Researcher: The target is the molecular chaperone Tir from Marinobacter, possibly just one domain of it: MTKPFDTVKAYVETLSLHVDQEDTEEQMLVVSAEKQGIHRLVIDCEDDILVIEQYLLDIPSASRDQYRHLLKINRELVHGALCLDEAGTRLIFRDTLALANLDLNELEGSVNALSLMLTEHADDLIQLAQQEGDAA

The starting design is an 82-residue minibinder: SNGPLTDHEVNLGLLLYLLDKKYKALGVTEASAEPLPESERAKFYSILSQVKDFSKFKEENPGMTDTEIVYEYMKLVRARAQ

Predicted structure:
């Protein structure tokens, strides 16, 4: 019988994502495709859902207008969302998919949504990461 | 060696790679057909100059011109993206 994690691994291989790390016991992969801006994307089977998550940047000094802009970017995403960590200082991309009906197109959709967002908004994200460190 | 890059630093470099690709700002491809306006190129260089990894690379290579140092640094960024 094919385990859901085995299906996820096959999909990751089909999408040509580089597997940086596999934790078989936790049913987790860490993957990269750096030409698409994908670095250490966590793909994790948790009970009946697949969690897809990438840390993006530290943004401890983001302004109200910058948070509003991030929410406008979220409206453009077909899959997933830009989130903060619990402390509110790290920007994260996060998506969740049902494992029961998971197909390649769903996983590909999440990865493409991340890659497209990074490409379209690279300048905004770089500027967001510039804190009080404009020492020049 | 100065230790491995943090994930923040790596992701910032990948965003710079994507931005350079989008704008072809450094002309690292021979086939760049359309230069950006000077103000956009200056914005890219201003952003790059704030990246700690670039500042460190520049300090480690004091004999290079500004053009050379940016070109060589973006070669590293592209190599990491492969």
């Amino acid at each position: 019988m094919t385990k859901p994690f085995d299906t996820v691994k096959a999909y990751v291989e089909t999408l040509s994502l580089h597997v940086d790390q596999e934790d078989t016991e936790e049913q987790m992969l860490v993957v990269s495709a750096e030409k698409q801006g994908i670095h250490r994307l966590v793909i994790d089977c948790e009970d009946d859902i697949l969690v897809i998550e990438q840390y993006l940047l530290d943004i401890p000094s983001a302004s109200r207008d910058q948070y509003r802009h991030l929410l406008k970017i979220n409206r453009e995403l077909v899959h997933g969302a830009l989130c903060l960590d619990e402390a509110g200082t790290r920007l994260i991309f996060r998506d969740t998919l049902a494992l029961a009906n998971l197909d390649l197109n769903e996983l590909e959709g999440s990865v493409n949504a991340l890659s497209l967002m990074l490409t379209e908004h690279a300048d905004d994200l770089i500027q967001l990461a510039q804190q009080e460190g404009d020492a020049a | 060696s100065n230790g491995p890059l943090t994930d923040h630093e790596v992701n910032l470099g990948l965003l710079l790679y994507l931005l350079d690709k989008k704008y072809k700002a450094l002309g690292v491809t021979e086939a760049s057909a359309e230069p950006l306006p000077e103000s956009e190129r200056a914005k890219f260089y201003s952003i790059l100059s704030q990246v700690k990894d670039f500042s460190k690379f520049k300090e480690e290579n004091p004999g290079m011109t500004d053009t050379e140092i940016v070109y060589e640094y973006m070669k590293l960024v592209r190599a990491r993206a492969q």

How does it sit on the target?

Modeller: All the structures and binding effects here are computed, with none measured. The binder mainly uses helix 1. Its Asp7, His8 and Asn11 hydrogen-bond to the target's strands, around His39 and Tyr55 to Asp58. Further along, a series of binder leucines meets target residues including Leu57, Leu118 and Ile126. Binder helix 3 adds Ile47 and Gln50 against the target's helical stretch from Ile126 to Gln130.

Researcher: The binder's C-terminal Gln82 only grazes target Lys35. Is binding predicted to be better with Gln82Asp?

Modeller: No, about the same, so the starting design remains the running best. The aspartate forms a salt bridge with target Lys35, but an ion pair at a presumably mobile chain end may be worth little.

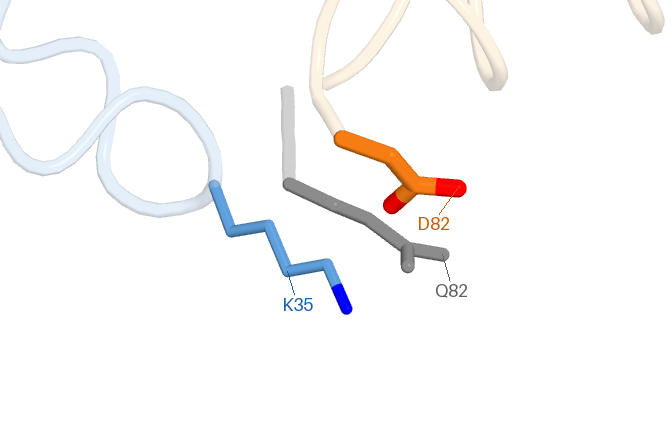
Gln82Asp beside target Lys35, with the old side chain in gray, the new one in orange and the target residue in blue. Dashes in these pictures mark polar contacts in a single prediction; only those that persist from model to model count as bonds in the text.

Researcher: In binder helix 1, Asp7 hydrogen-bonds to the target's His39, pairs with its Arg40 and rests against its Tyr55. I'm curious whether Asp7Glu holds the target more firmly than the running best does.

Modeller: No, far less firmly in the prediction, and no reliable pose emerges. The charge is unchanged, so the extra methylene probably moves the carboxylate out of register with its partners.

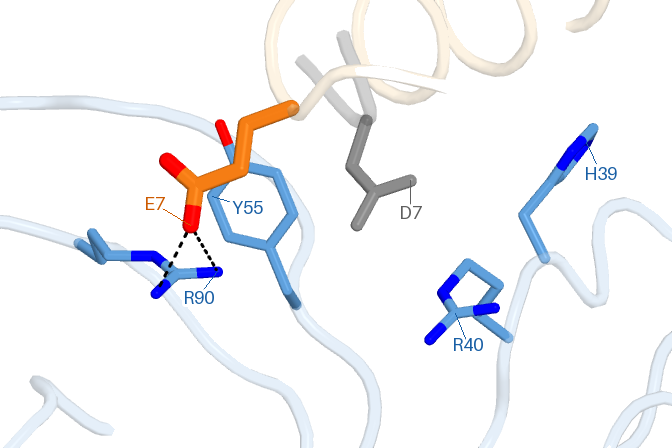
Asp7Glu with target His39, Arg40, Tyr55 and Arg90.

Researcher: Further along that helix, Lys22 hydrogen-bonds to the backbone of target Glu120. What is the expected outcome of Lys22Leu?

Modeller: Probably diminished binding. The variant's placement is uncertain, but a leucine side chain cannot donate that hydrogen bond, which may help secure this end of the helix.

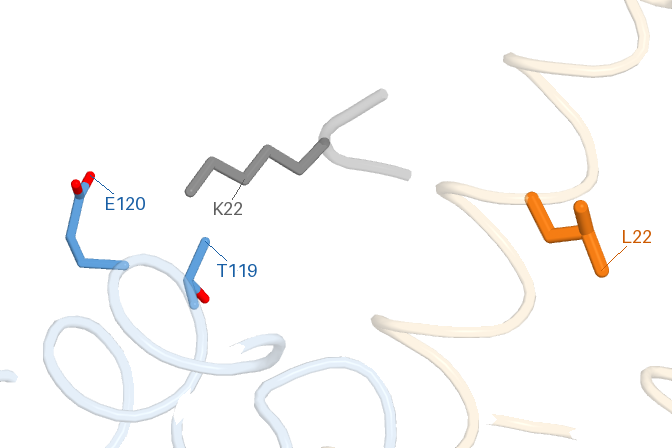
Lys22Leu laid onto the earlier design's pose, with target Thr119 and Glu120.

Researcher: Leu16, also in binder helix 1, lies against target Ile126. Does the binder do better with Leu16Lys?

Modeller: No, predicted binding is far worse, with no dependable pose. A charged group is probably a poor neighbour for the target's hydrophobic Ile126.

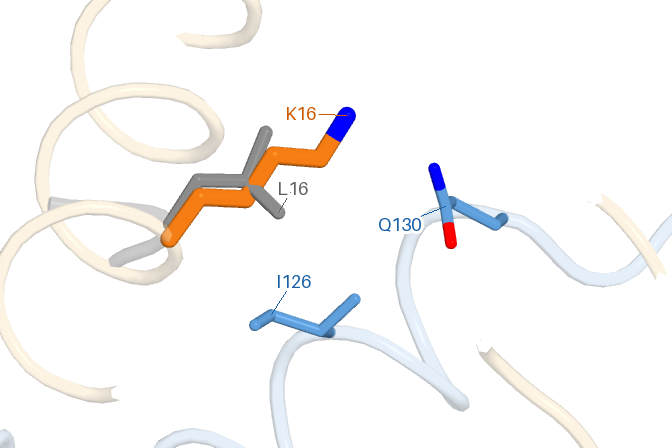
Leu16Lys with target Ile126 and Gln130.

Researcher: In binder helix 3, Ile47 touches target Ile126 and Gln127. I'd like your view on whether Ile47Leu gives a firmer hold.

Modeller: No, the modelled hold is about as firm, and the mutation is not kept. Leucine retains both contacts and also reaches target Asp123, suggesting that either hydrophobic shape serves here.

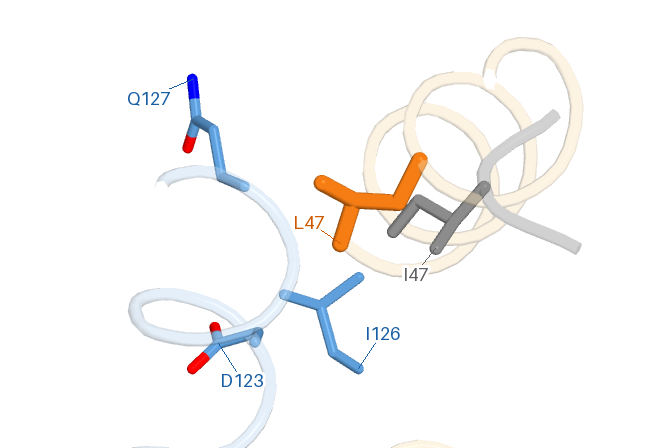
Ile47Leu with target Asp123, Ile126 and Gln127.

Researcher: Leu15 in binder helix 1 nestles among target Leu57, Leu118, Ala122, Leu125 and Ile126. What should we expect from Leu15Glu?

Modeller: Probably greatly diminished binding, and the binder cannot be placed with confidence. Burying a carboxylate among those nonpolar residues would likely strip away its water without supplying a polar partner.

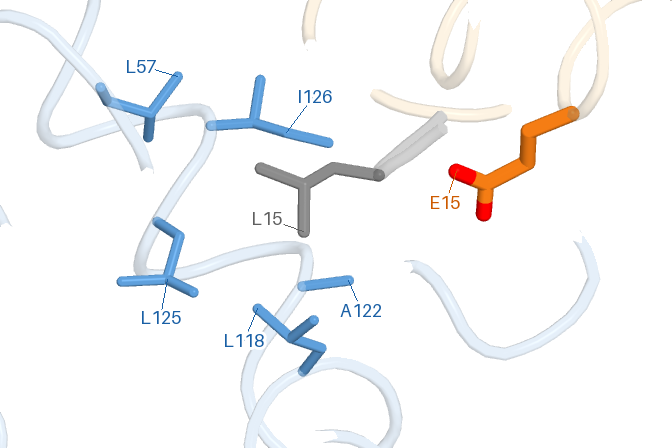
Leu15Glu laid onto the earlier design's pose, with target Leu57, Leu118, Ala122, Leu125 and Ile126.

Researcher: Leu36 sits in a binder loop and has no consistent contact with the target. Is binding better with Leu36Val?

Modeller: Yes, it is predicted to be far better, and this variant becomes the running best. Val36 makes no lasting target contact either. Elsewhere, binder Leu12 picks up target Leu57 and binder Leu18 picks up target Thr119, while binder Leu19 loses target Ile126. The smaller, branched residue may alter how the loop supports helix 1, though these shifts do not clearly explain so large a gain.

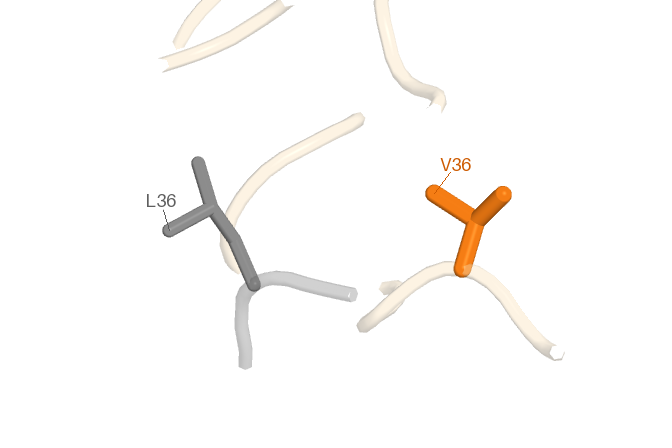
Leu36Val with the old binder laid onto the new pose and no target residue close enough to draw.

Researcher: Building on Val36, take Tyr71 in binder helix 4, which has no steady partner on the target. Does Tyr71Arg leave the target more firmly bound?

Modeller: No, less firmly, as computed. Arg71 finds no steady partner either. Binder Lys21 gains a hydrogen bond to the backbone of target Lys35, and binder Leu12 loses target Leu57. The effect looks indirect, perhaps because the aromatic ring supports the binder's fold.

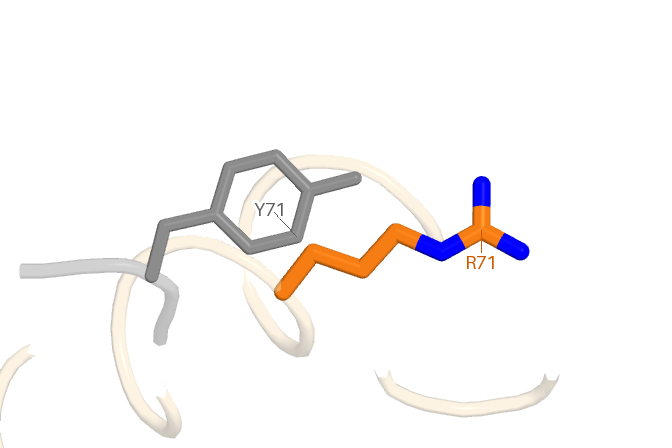
Tyr71Arg, with no target residue near enough to show.

Researcher: In the running best, Leu19 of helix 1 rests on target Asp123. What is the expected outcome of Leu19Asp?

Modeller: Probably much weaker binding, with no trustworthy pose. The mutation removes hydrophobic surface and would put a negative charge beside the target's aspartate, so lost packing and repulsion may both contribute.

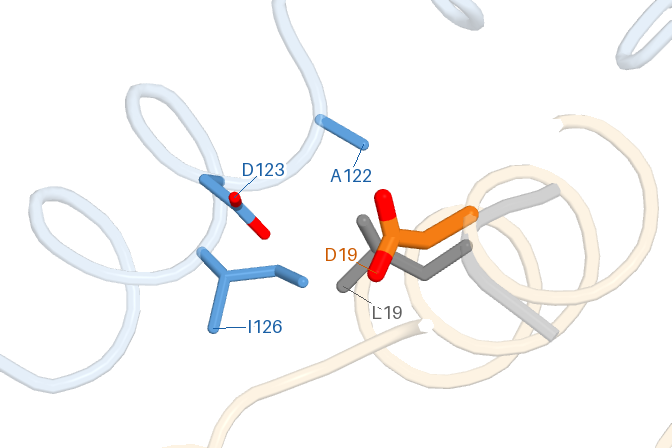
Leu19Asp with target Ala122, Asp123 and Ile126.

Researcher: Tyr17 in binder helix 1 leans on target Lys35. Does Tyr17Leu bind better?

Modeller: No, the prediction is far worse. Leu17 has no stable target contact, and binder Gln82 loses a hydrogen bond that it makes to target Lys35 in the running best. Gains by binder Leu19 on target Ile126, and by binder Ile47 on target Asp123 and Gln127, do not compensate. The broad ring probably offers the lysine a surface that leucine cannot match.

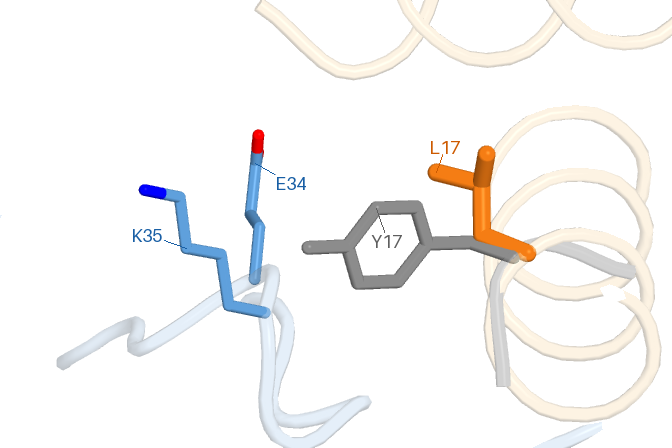
Tyr17Leu with target Glu34 and Lys35.

Researcher: Ala31 in binder helix 2 makes no regular contact with the target. I wonder whether Ala31Lys tightens the hold.

Modeller: No, the predicted hold is about as firm, so alanine stays. The lysine does not engage the target either, which probably explains the lack of effect.

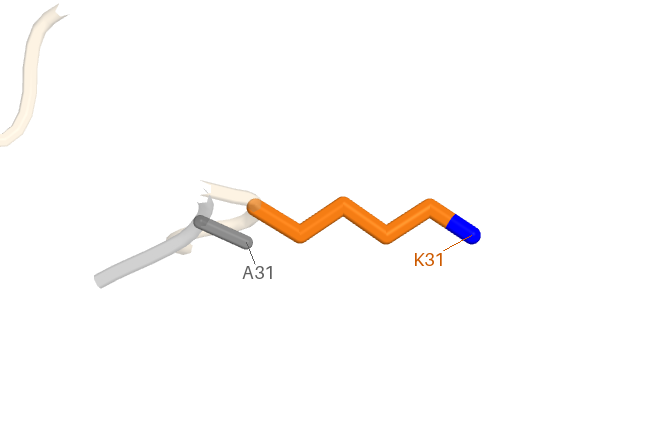
Ala31Lys, with no target residue within drawing range.

Researcher: Binder Leu16 still lies against target Ile126. What is expected of Leu16Ile?

Modeller: Probably unchanged binding, and the running best stands. Isoleucine keeps the same contact. Taken with the lysine variant, this suggests that hydrophobic character matters more here than exact branching.

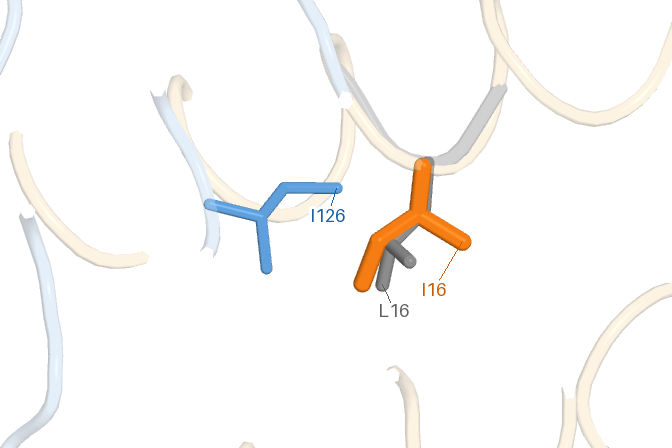
Leu16Ile with target Ile126.

Researcher: Return to binder Leu15, among target Leu57, Leu118, Ala122, Leu125 and Ile126. Is binding better with Leu15Lys?

Modeller: No, it is computed to be far worse, and the pose is unresolved. As glutamate fares similarly, this pocket appears to disfavor a charge of either sign.

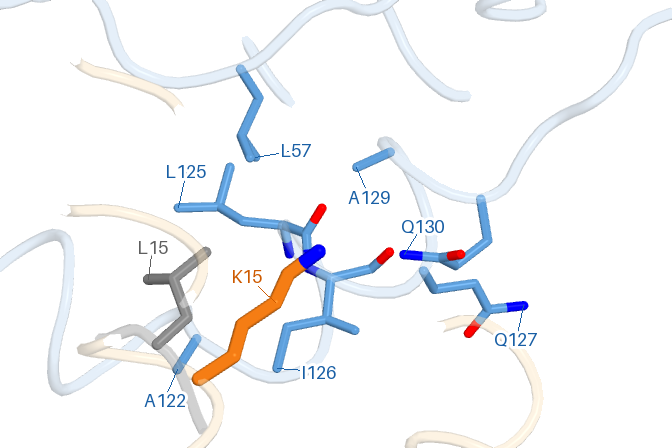
Leu15Lys laid onto the earlier design's pose, with target residues including Leu57, Ala122, Leu125 and Ile126.

Researcher: In that same pocket, I'm curious whether the binder's Leu15Ala holds the target more firmly than the running best.

Modeller: No, far less firmly by prediction, again without a convincing pose. Alanine is nonpolar but probably too small to fill the space, so avoiding charge seems insufficient.

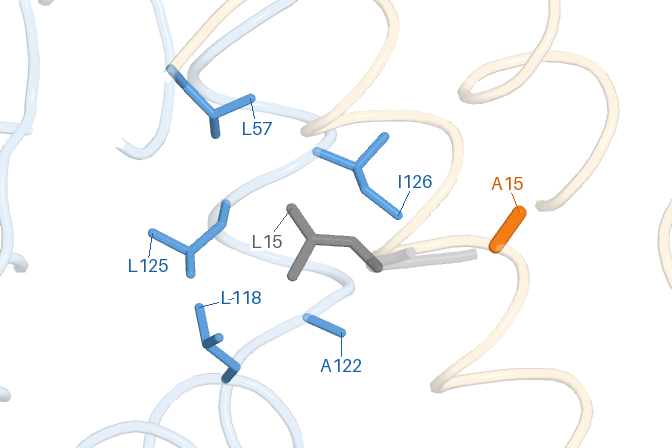
Leu15Ala laid onto the earlier design's pose, with target Leu57, Leu118, Ala122, Leu125 and Ile126.

Researcher: Binder Asp7 still engages target His39, Arg40 and Tyr55. What is the expected outcome of Asp7Glu now that the binder carries Val36?

Modeller: Probably greatly diminished binding again. Glu7 keeps target Tyr55 and forms a salt bridge with target Arg90, but gives up the other two partners. Binder Asn11 shifts its packing from target Leu56 to Tyr55, and binder Lys22 pairs with target Asp123. Binder Leu12 and Leu15 lose target Leu57 and Leu118, respectively. The longer side chain seems to disturb the seating of the whole helix.

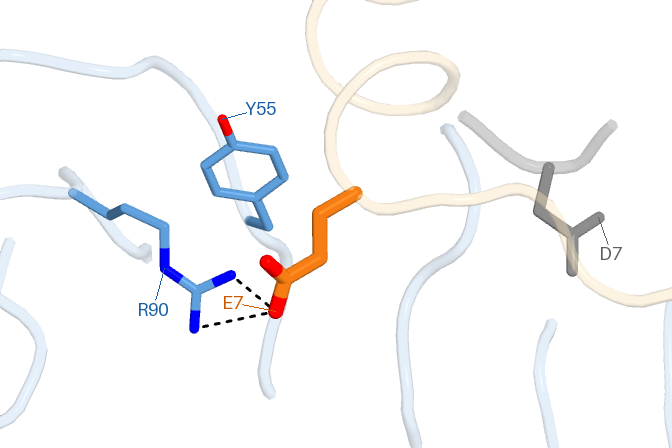
Asp7Glu with the old binder laid onto the new pose, beside target Tyr55 and Arg90.

Researcher: Leu12 in binder helix 1 touches target Leu57 and Ile126. Does the binder bind better with Leu12Lys?

Modeller: Yes, predicted binding is better, making this the running best. Lys12 rests against target Ala129 instead. Binder His8 also reaches that alanine, binder Leu19 regains target Ile126, and binder Tyr71 hydrogen-bonds to target Glu34. Binder Leu18 and Gln50 lose their packing on target Thr119 and Gln130, respectively, and binder Gln82 loses its hydrogen bond to target Lys35. This position may lie at the rim of the hydrophobic patch, where lysine can pack its carbon chain while leaving its charge in water.

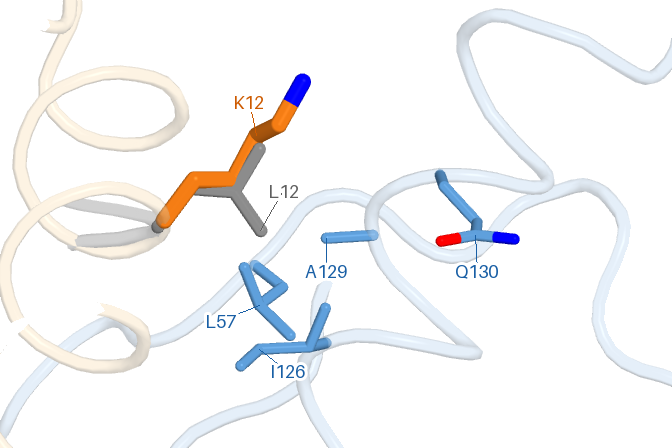
Leu12Lys with target Leu57, Ile126, Ala129 and Gln130.

Researcher: Which design comes out best overall?

Modeller: The one carrying Leu36Val and Leu12Lys. It is predicted to bind far better than the start, and its interface is modelled with confidence. Its sequence is: SNGPLTDHEVNKGLLLYLLDKKYKALGVTEASAEPVPESERAKFYSILSQVKDFSKFKEENPGMTDTEIVYEYMKLVRARAQ

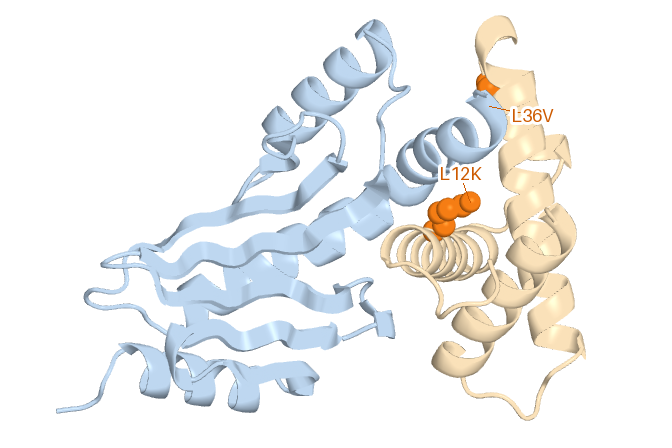
The whole final complex, with the target in pale blue, the binder in pale orange and the side chains from Leu12Lys and Leu36Val as orange spheres.

Researcher: What does this target want from a binder?

Modeller: The predictions favor an interface carried by helix 1, with a hydrophobic centre and polar anchors at both ends. Binder Leu15 fills the pocket between the target's strand and helix, flanked by leucine or isoleucine at position 16 and leucine at 19. At one end, the binder's short Asp7 engages target His39 and Arg40, while binder His8 and Asn11, neither of them varied, bond to the strand backbone. At the other, binder Lys22 donates a hydrogen bond to the target's backbone.

They also favor the binder's aromatic Tyr17 against target Lys35 and lysine at binder position 12, and accept isoleucine or leucine at 47. Binder Val36 and Tyr71 are preferred too, apparently at least partly for indirect reasons. The changes to avoid in the binder are charge or a much smaller side chain at 15, lysine at 16, aspartate at 19, a longer acid at 7, leucine at 17 or 22, and arginine at 71.